# Reading mutations in a minibinder against a DUF3445 protein

The target is a DUF3445 domain-containing protein from Gammaproteobacteria.

Target sequence: MKLNSEINSPLLPSPDQSTVLELGLRHGAMAEWLAVDDDLSIFHAHKLQQIDSHRGEVIAVLPESELAQKEFCRLLLAHLTERHGERYTISGNDLSTRDGRLKWPLPATDLQSCCLWIQEDICLLQALNEEYVLTAASVCSPSNWRLSEKIGKALGAIHDPVPGYGDTLHARTNKLLHKLGKDKVIIRYNWSVQAGNELCWRPELYPAQEPAGPYWRVERQTLRRLPETGAIAFGIRIFLESFTKLESRQPGFTATLREIIERLPEEQQRYKGLDSLLARPEFGALKS

Starting minibinder sequence: GEVKRRKITAPLSPDSTLEEQRSVLSELDNLTEDELEVLQIMLEDLLEEAGSTKVEIIVLVKDDEVVVEFKAPSPSDLFVGF

All structures and changes in binding described here are computed predictions, not laboratory measurements.

1. What does Phe70Ser do to the binder's third strand, where Phe70 forms a backbone hydrogen bond with target Leu25? The mutant is predicted to bind far worse than the starting design, which remains the running best. No reliable bound arrangement emerges. Serine can make the same backbone bond, so that contact does not explain the loss. The aromatic ring may be needed to hold the strand in place.

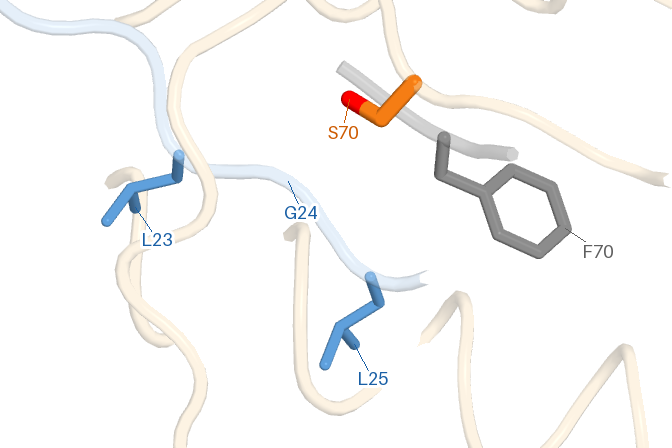
Phe70Ser laid onto the earlier pose by target Leu23, Gly24 and Leu25, with the old side chain gray, the new one orange and target residues blue. Here and below, any dashes link polar atoms that lie close in one sampled model; only those that persist from model to model count as bonds in the text.

2. On the same strand, binder Val67 rests against target Gly28 and Ala29, so how does the larger ring of Val67Tyr fare? Predicted affinity increases, and the mutant becomes the running best. Tyrosine keeps both contacts and also reaches target Lys184, while binder Asp34 gains a salt bridge to target Lys179 and some helix contacts are lost. A side chain larger than valine probably covers this patch more fully.

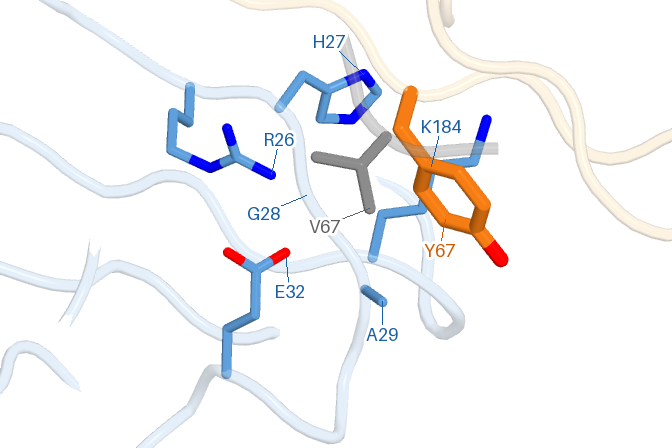
Val67Tyr with target Gly28, Ala29 and Lys184.

3. What follows from Asp77Gly, which removes a binder loop side chain that only grazes target Trp191, Gln268 and Lys272? The mutation is predicted to stabilize the complex and is carried forward. The binder shifts, and Gly77 and its neighbor Ser76 both form backbone hydrogen bonds with target Trp191. Binder Phe79 now meets target Leu23, and binder Val80 meets target Leu169. Glycine's flexibility likely lets the loop settle closer to the target.

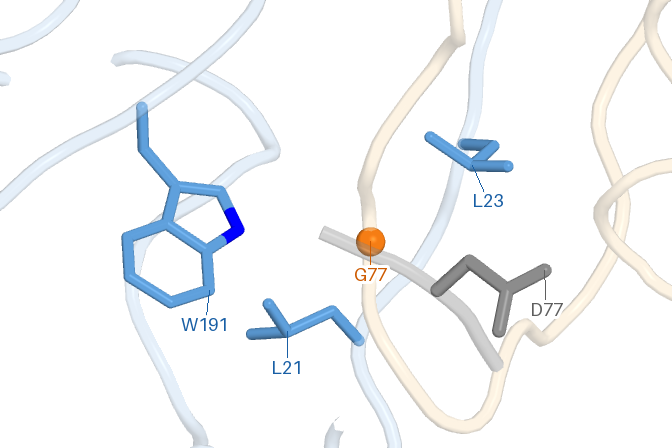
Asp77Gly with target Leu21, Leu23 and Trp191, the old binder laid onto the new pose.

4. Does it matter if Leu46Met exchanges one hydrophobic residue for another where the binder's second helix touches target Leu23? This mutant is predicted to bind worse than the running best and is set aside. Methionine still touches Leu23, but the bond from binder Gly77 to target Trp191 disappears. The local contact does not explain the result, though branched leucine may seat the helix more firmly than flexible methionine.

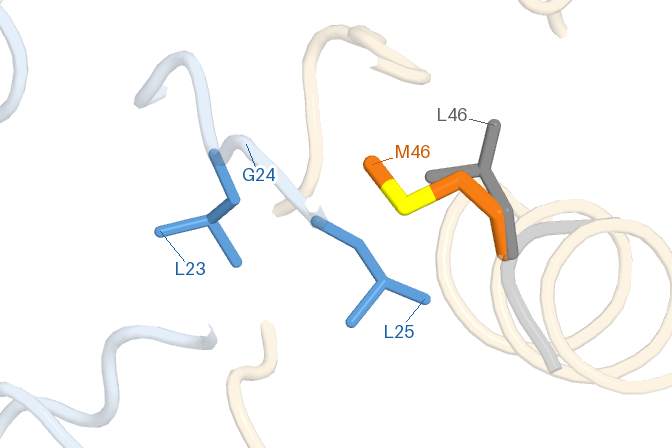
Leu46Met beside target Leu23, Gly24 and Leu25.

5. Binder Ser74 pairs its backbone with target Leu21 and leans on target Leu23, so what is the effect of Ser74Gly? Predicted affinity decreases, and serine stays. The backbone bond survives, but the Leu23 contact goes and the pose shifts. Although binder Phe82 finds new partners, binder Gly77 and Leu78 let go of target Trp191. Serine probably steadies the end of the strand and guides the loop that follows.

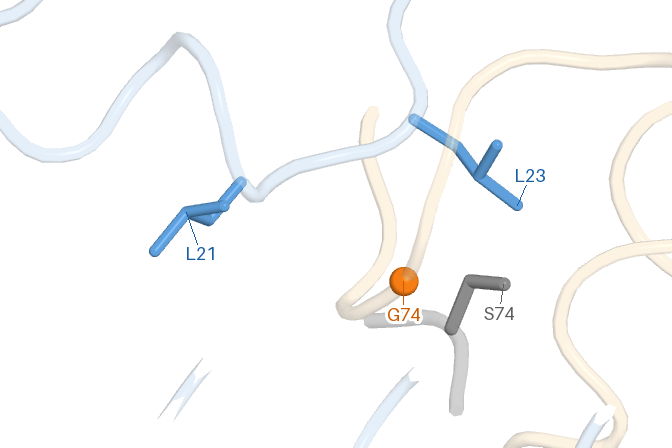
Ser74Gly next to target Leu21 and Leu23.

6. What happens when Glu69Arg reverses the charge of a binder strand residue that lies against target Arg26 and forms a salt bridge with it? The mutation is predicted to diminish binding sharply and is not kept. Arg69 still touches Arg26, bringing two positive charges together, and binder Ala72 loses its backbone bond with target Leu23. Repulsion in place of attraction likely disturbs the pairing of the strands.

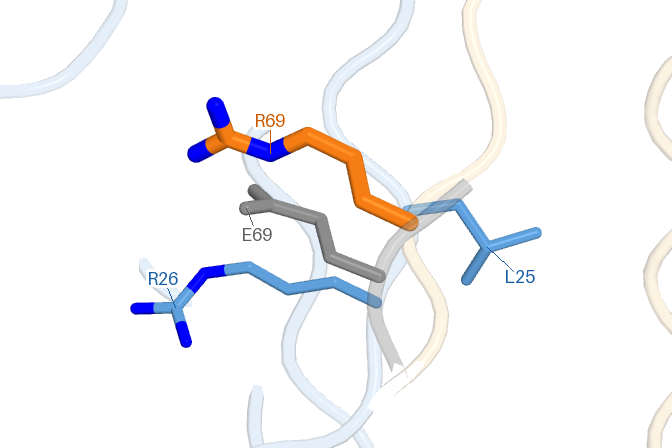
Glu69Arg with target Leu25 and Arg26.

7. The binder's last residue, Phe82, contacts target Arg188 and Phe234 and makes a backbone hydrogen bond with target His159, so how does Phe82Gly compare? It is predicted to destabilize the complex, leaving the running best unchanged. Glycine merely brushes target Trp145, Glu219 and Ile236, and the salt bridge from binder Glu69 to target Arg26 is lost too. The ring probably anchors an otherwise mobile tail.

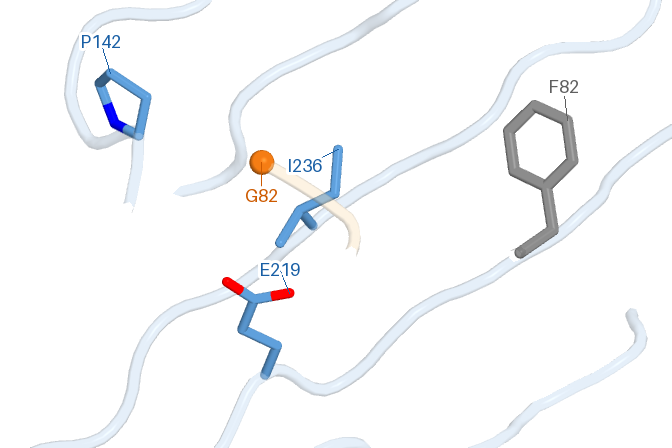
Phe82Gly with target Pro142, Glu219 and Ile236, the old binder laid onto the new pose.

8. How does Leu39Ser affect the spot where Leu39, on the binder's second helix, sits against target His27? The mutant is predicted to bind worse, so leucine is retained. Serine hardly reaches the histidine, and binder Val38 also loses contact with it, although binder Tyr67 gains one. A small polar side chain seems unable to cover the histidine ring as leucine does.

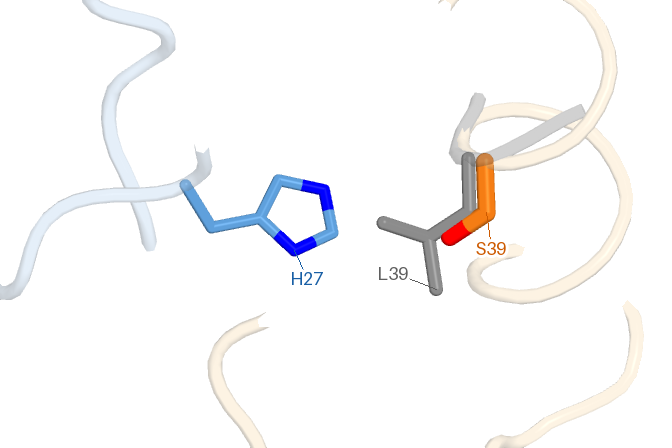
Leu39Ser beside target His27.

9. What does Val66Trp bring to a binder strand position that meets target Lys184 through a backbone hydrogen bond? Predicted affinity falls, and the mutation is dropped. Tryptophan lies against target His27 and Lys184, but the hydrogen bond is gone, as is the contact between binder Val38 and His27. The bulky ring may displace interactions worth more than those it adds.

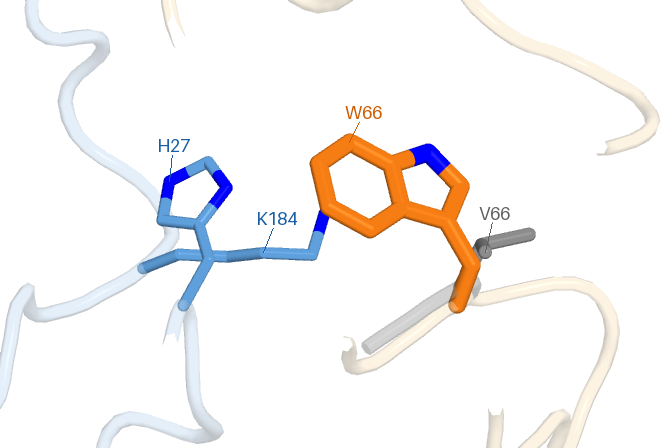
Val66Trp with target His27 and Lys184.

10. Binder Glu37 touches target Lys179 from the second helix and forms a salt bridge with it, so what comes of the neutral replacement Glu37Gln? It is predicted to diminish binding, and glutamate stays. Glutamine keeps the contact but not the salt bridge, and binder Glu69 also loses its bridge to target Arg26. Since glutamine and glutamate are similar in size, the missing charge is the likely cause.

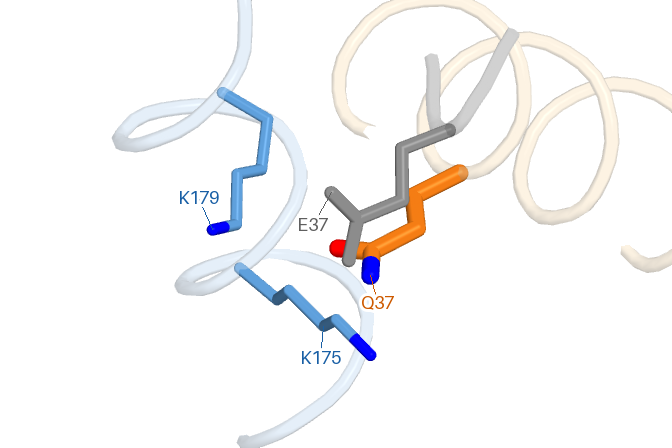
Glu37Gln near target Lys175 and Lys179.

11. What changes when Tyr67Ile replaces the binder ring that covers target Gly28, Ala29 and Lys184? Predicted affinity is about the same, and the running best keeps tyrosine. Isoleucine holds on to Gly28 and Ala29 and trades Lys184 for target Arg26. This suggests that neither the ring nor its Lys184 contact is essential, and that either way of reaching beyond valine serves.

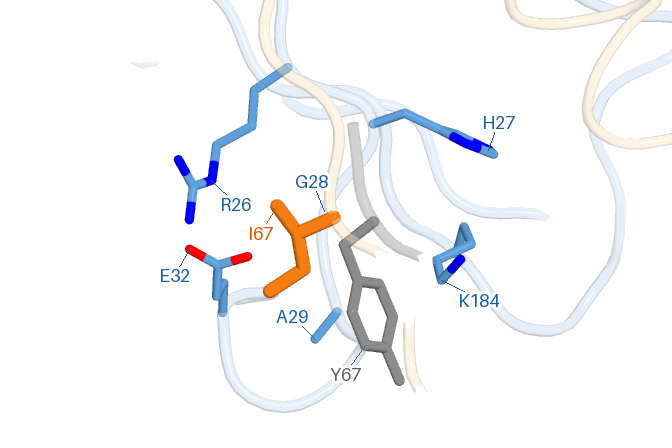
Tyr67Ile with target Arg26, Gly28, Ala29 and Lys184.

12. How does the complex respond when Leu46Arg puts a charge where binder Leu46 meets target Leu23? The mutation is predicted to destabilize it severely and is discarded. The binder shifts, and Arg46 lies against target Leu25 instead. Binder Ala72 loses its backbone bond to Leu23, and salt bridges rearrange. A long charged side chain probably fits poorly among these leucines, and the methionine mutant suggests that shape matters here as well.

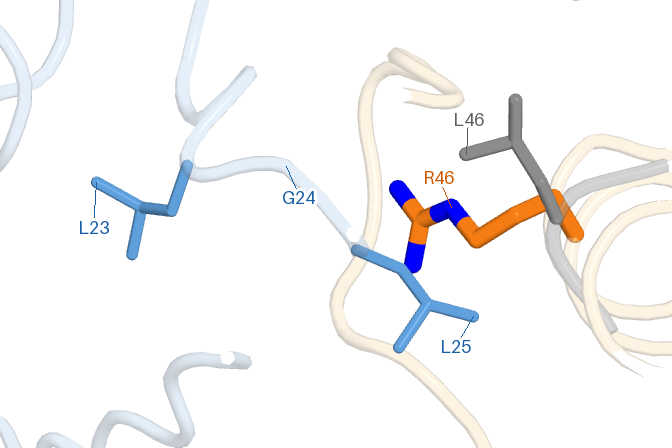
Leu46Arg beside target Leu23, Gly24 and Leu25.

13. Binder Asp45, on the same helix, forms a salt bridge with target Arg172, so what does the hydrophobic Asp45Ile do? It is predicted to boost binding and joins the running best. Isoleucine nestles against target Leu25, Arg172 and Leu176, while binder Glu44 picks up a salt bridge to Arg172. The site appears to be largely nonpolar, with two leucines and the arginine's hydrocarbon stem, so filling it likely outweighs the original charge pair.

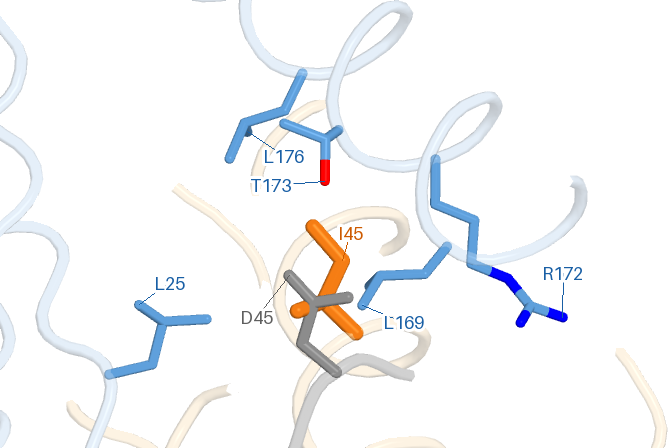
Asp45Ile among target Leu25, Leu169, Arg172, Thr173 and Leu176.

14. With binder Glu44 now touching target Arg172 and pairing with its charge, what is the effect of Glu44Gln? Predicted binding is essentially unchanged, and the running best keeps glutamate. Glutamine stays against the arginine without the salt bridge. That bridge therefore seems to add little, perhaps because binder Glu48 also pairs with Arg172.

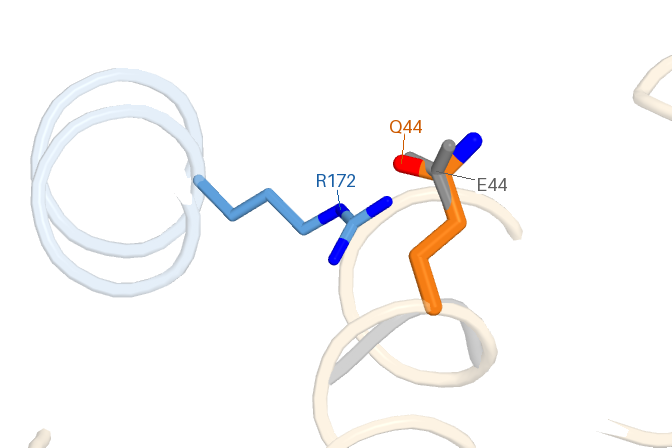
Glu44Gln next to target Arg172.

15. What results from Met42Lys, which swaps one long side chain for another where binder Met42 contacts target Leu25, Arg26, His27 and Ile186? The mutant is predicted to bind far worse, and methionine is kept. The binder can no longer be placed on the target with confidence, so there are no new contacts to interpret. Lysine would probably bury a positive charge among hydrophobic residues and close to Arg26.

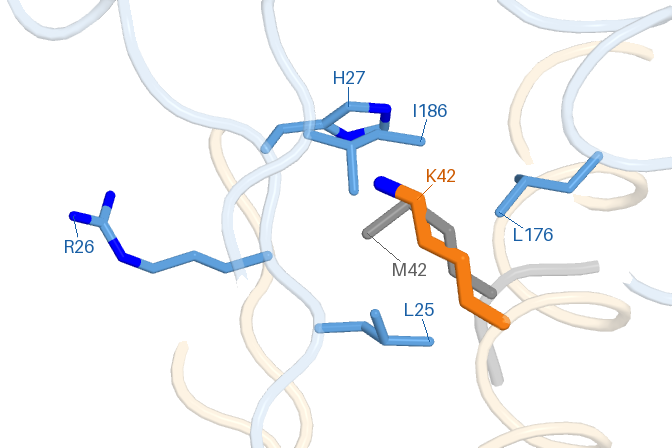
Met42Lys with target Leu25, Arg26, His27, Leu176 and Ile186.

The best design overall carries Val67Tyr, Asp77Gly and Asp45Ile. It is predicted to bind far better than the starting design, and its interface is modelled with confidence.

Final sequence: GEVKRRKITAPLSPDSTLEEQRSVLSELDNLTEDELEVLQIMLEILLEEAGSTKVEIIVLVKDDEVYVEFKAPSPSGLFVGF

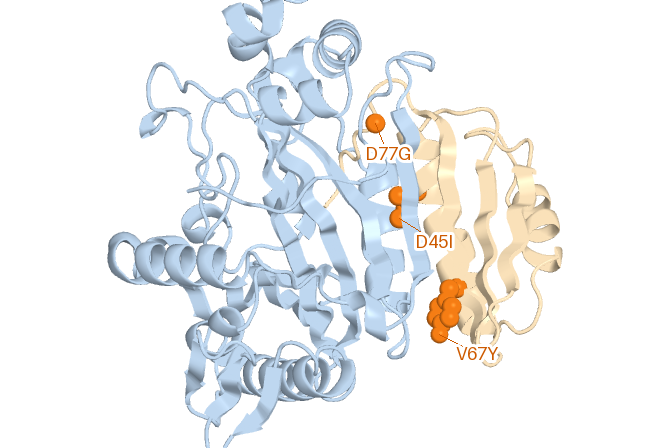
The final complex, with the target pale blue, the binder pale orange and the side chains that differ from the start as orange spheres.

For this target, the predictions favor a binder that engages through a strand, a helix and a tail. The strand pairs the backbones of binder Val68, Phe70, Ala72 and Ser74 with target His27, Leu25, Leu23 and Leu21, respectively. It does best with phenylalanine at 70, a negative charge at 69 facing target Arg26, tyrosine or isoleucine at 67, and a compact valine at 66.

On the binder helix, the predictions favor hydrophobic side chains at 39, 42, 45 and 46, which together cover target Leu23, Leu25, His27, Leu176 and Ile186. A negative charge is preferred at binder position 37, opposite target Lys179, but appears optional at 44. In the tail, glycine at 77 is favored beside target Trp191, as is an aromatic anchor at 82 against target Arg188 and Phe234.

The largest predicted penalties come from positive charges at binder positions 42, 46 and 69 and from serine at 70. The predictions also argue against serine at 39, methionine at 46, tryptophan at 66, and glycine at 74 or 82, where the existing side chains touch the target.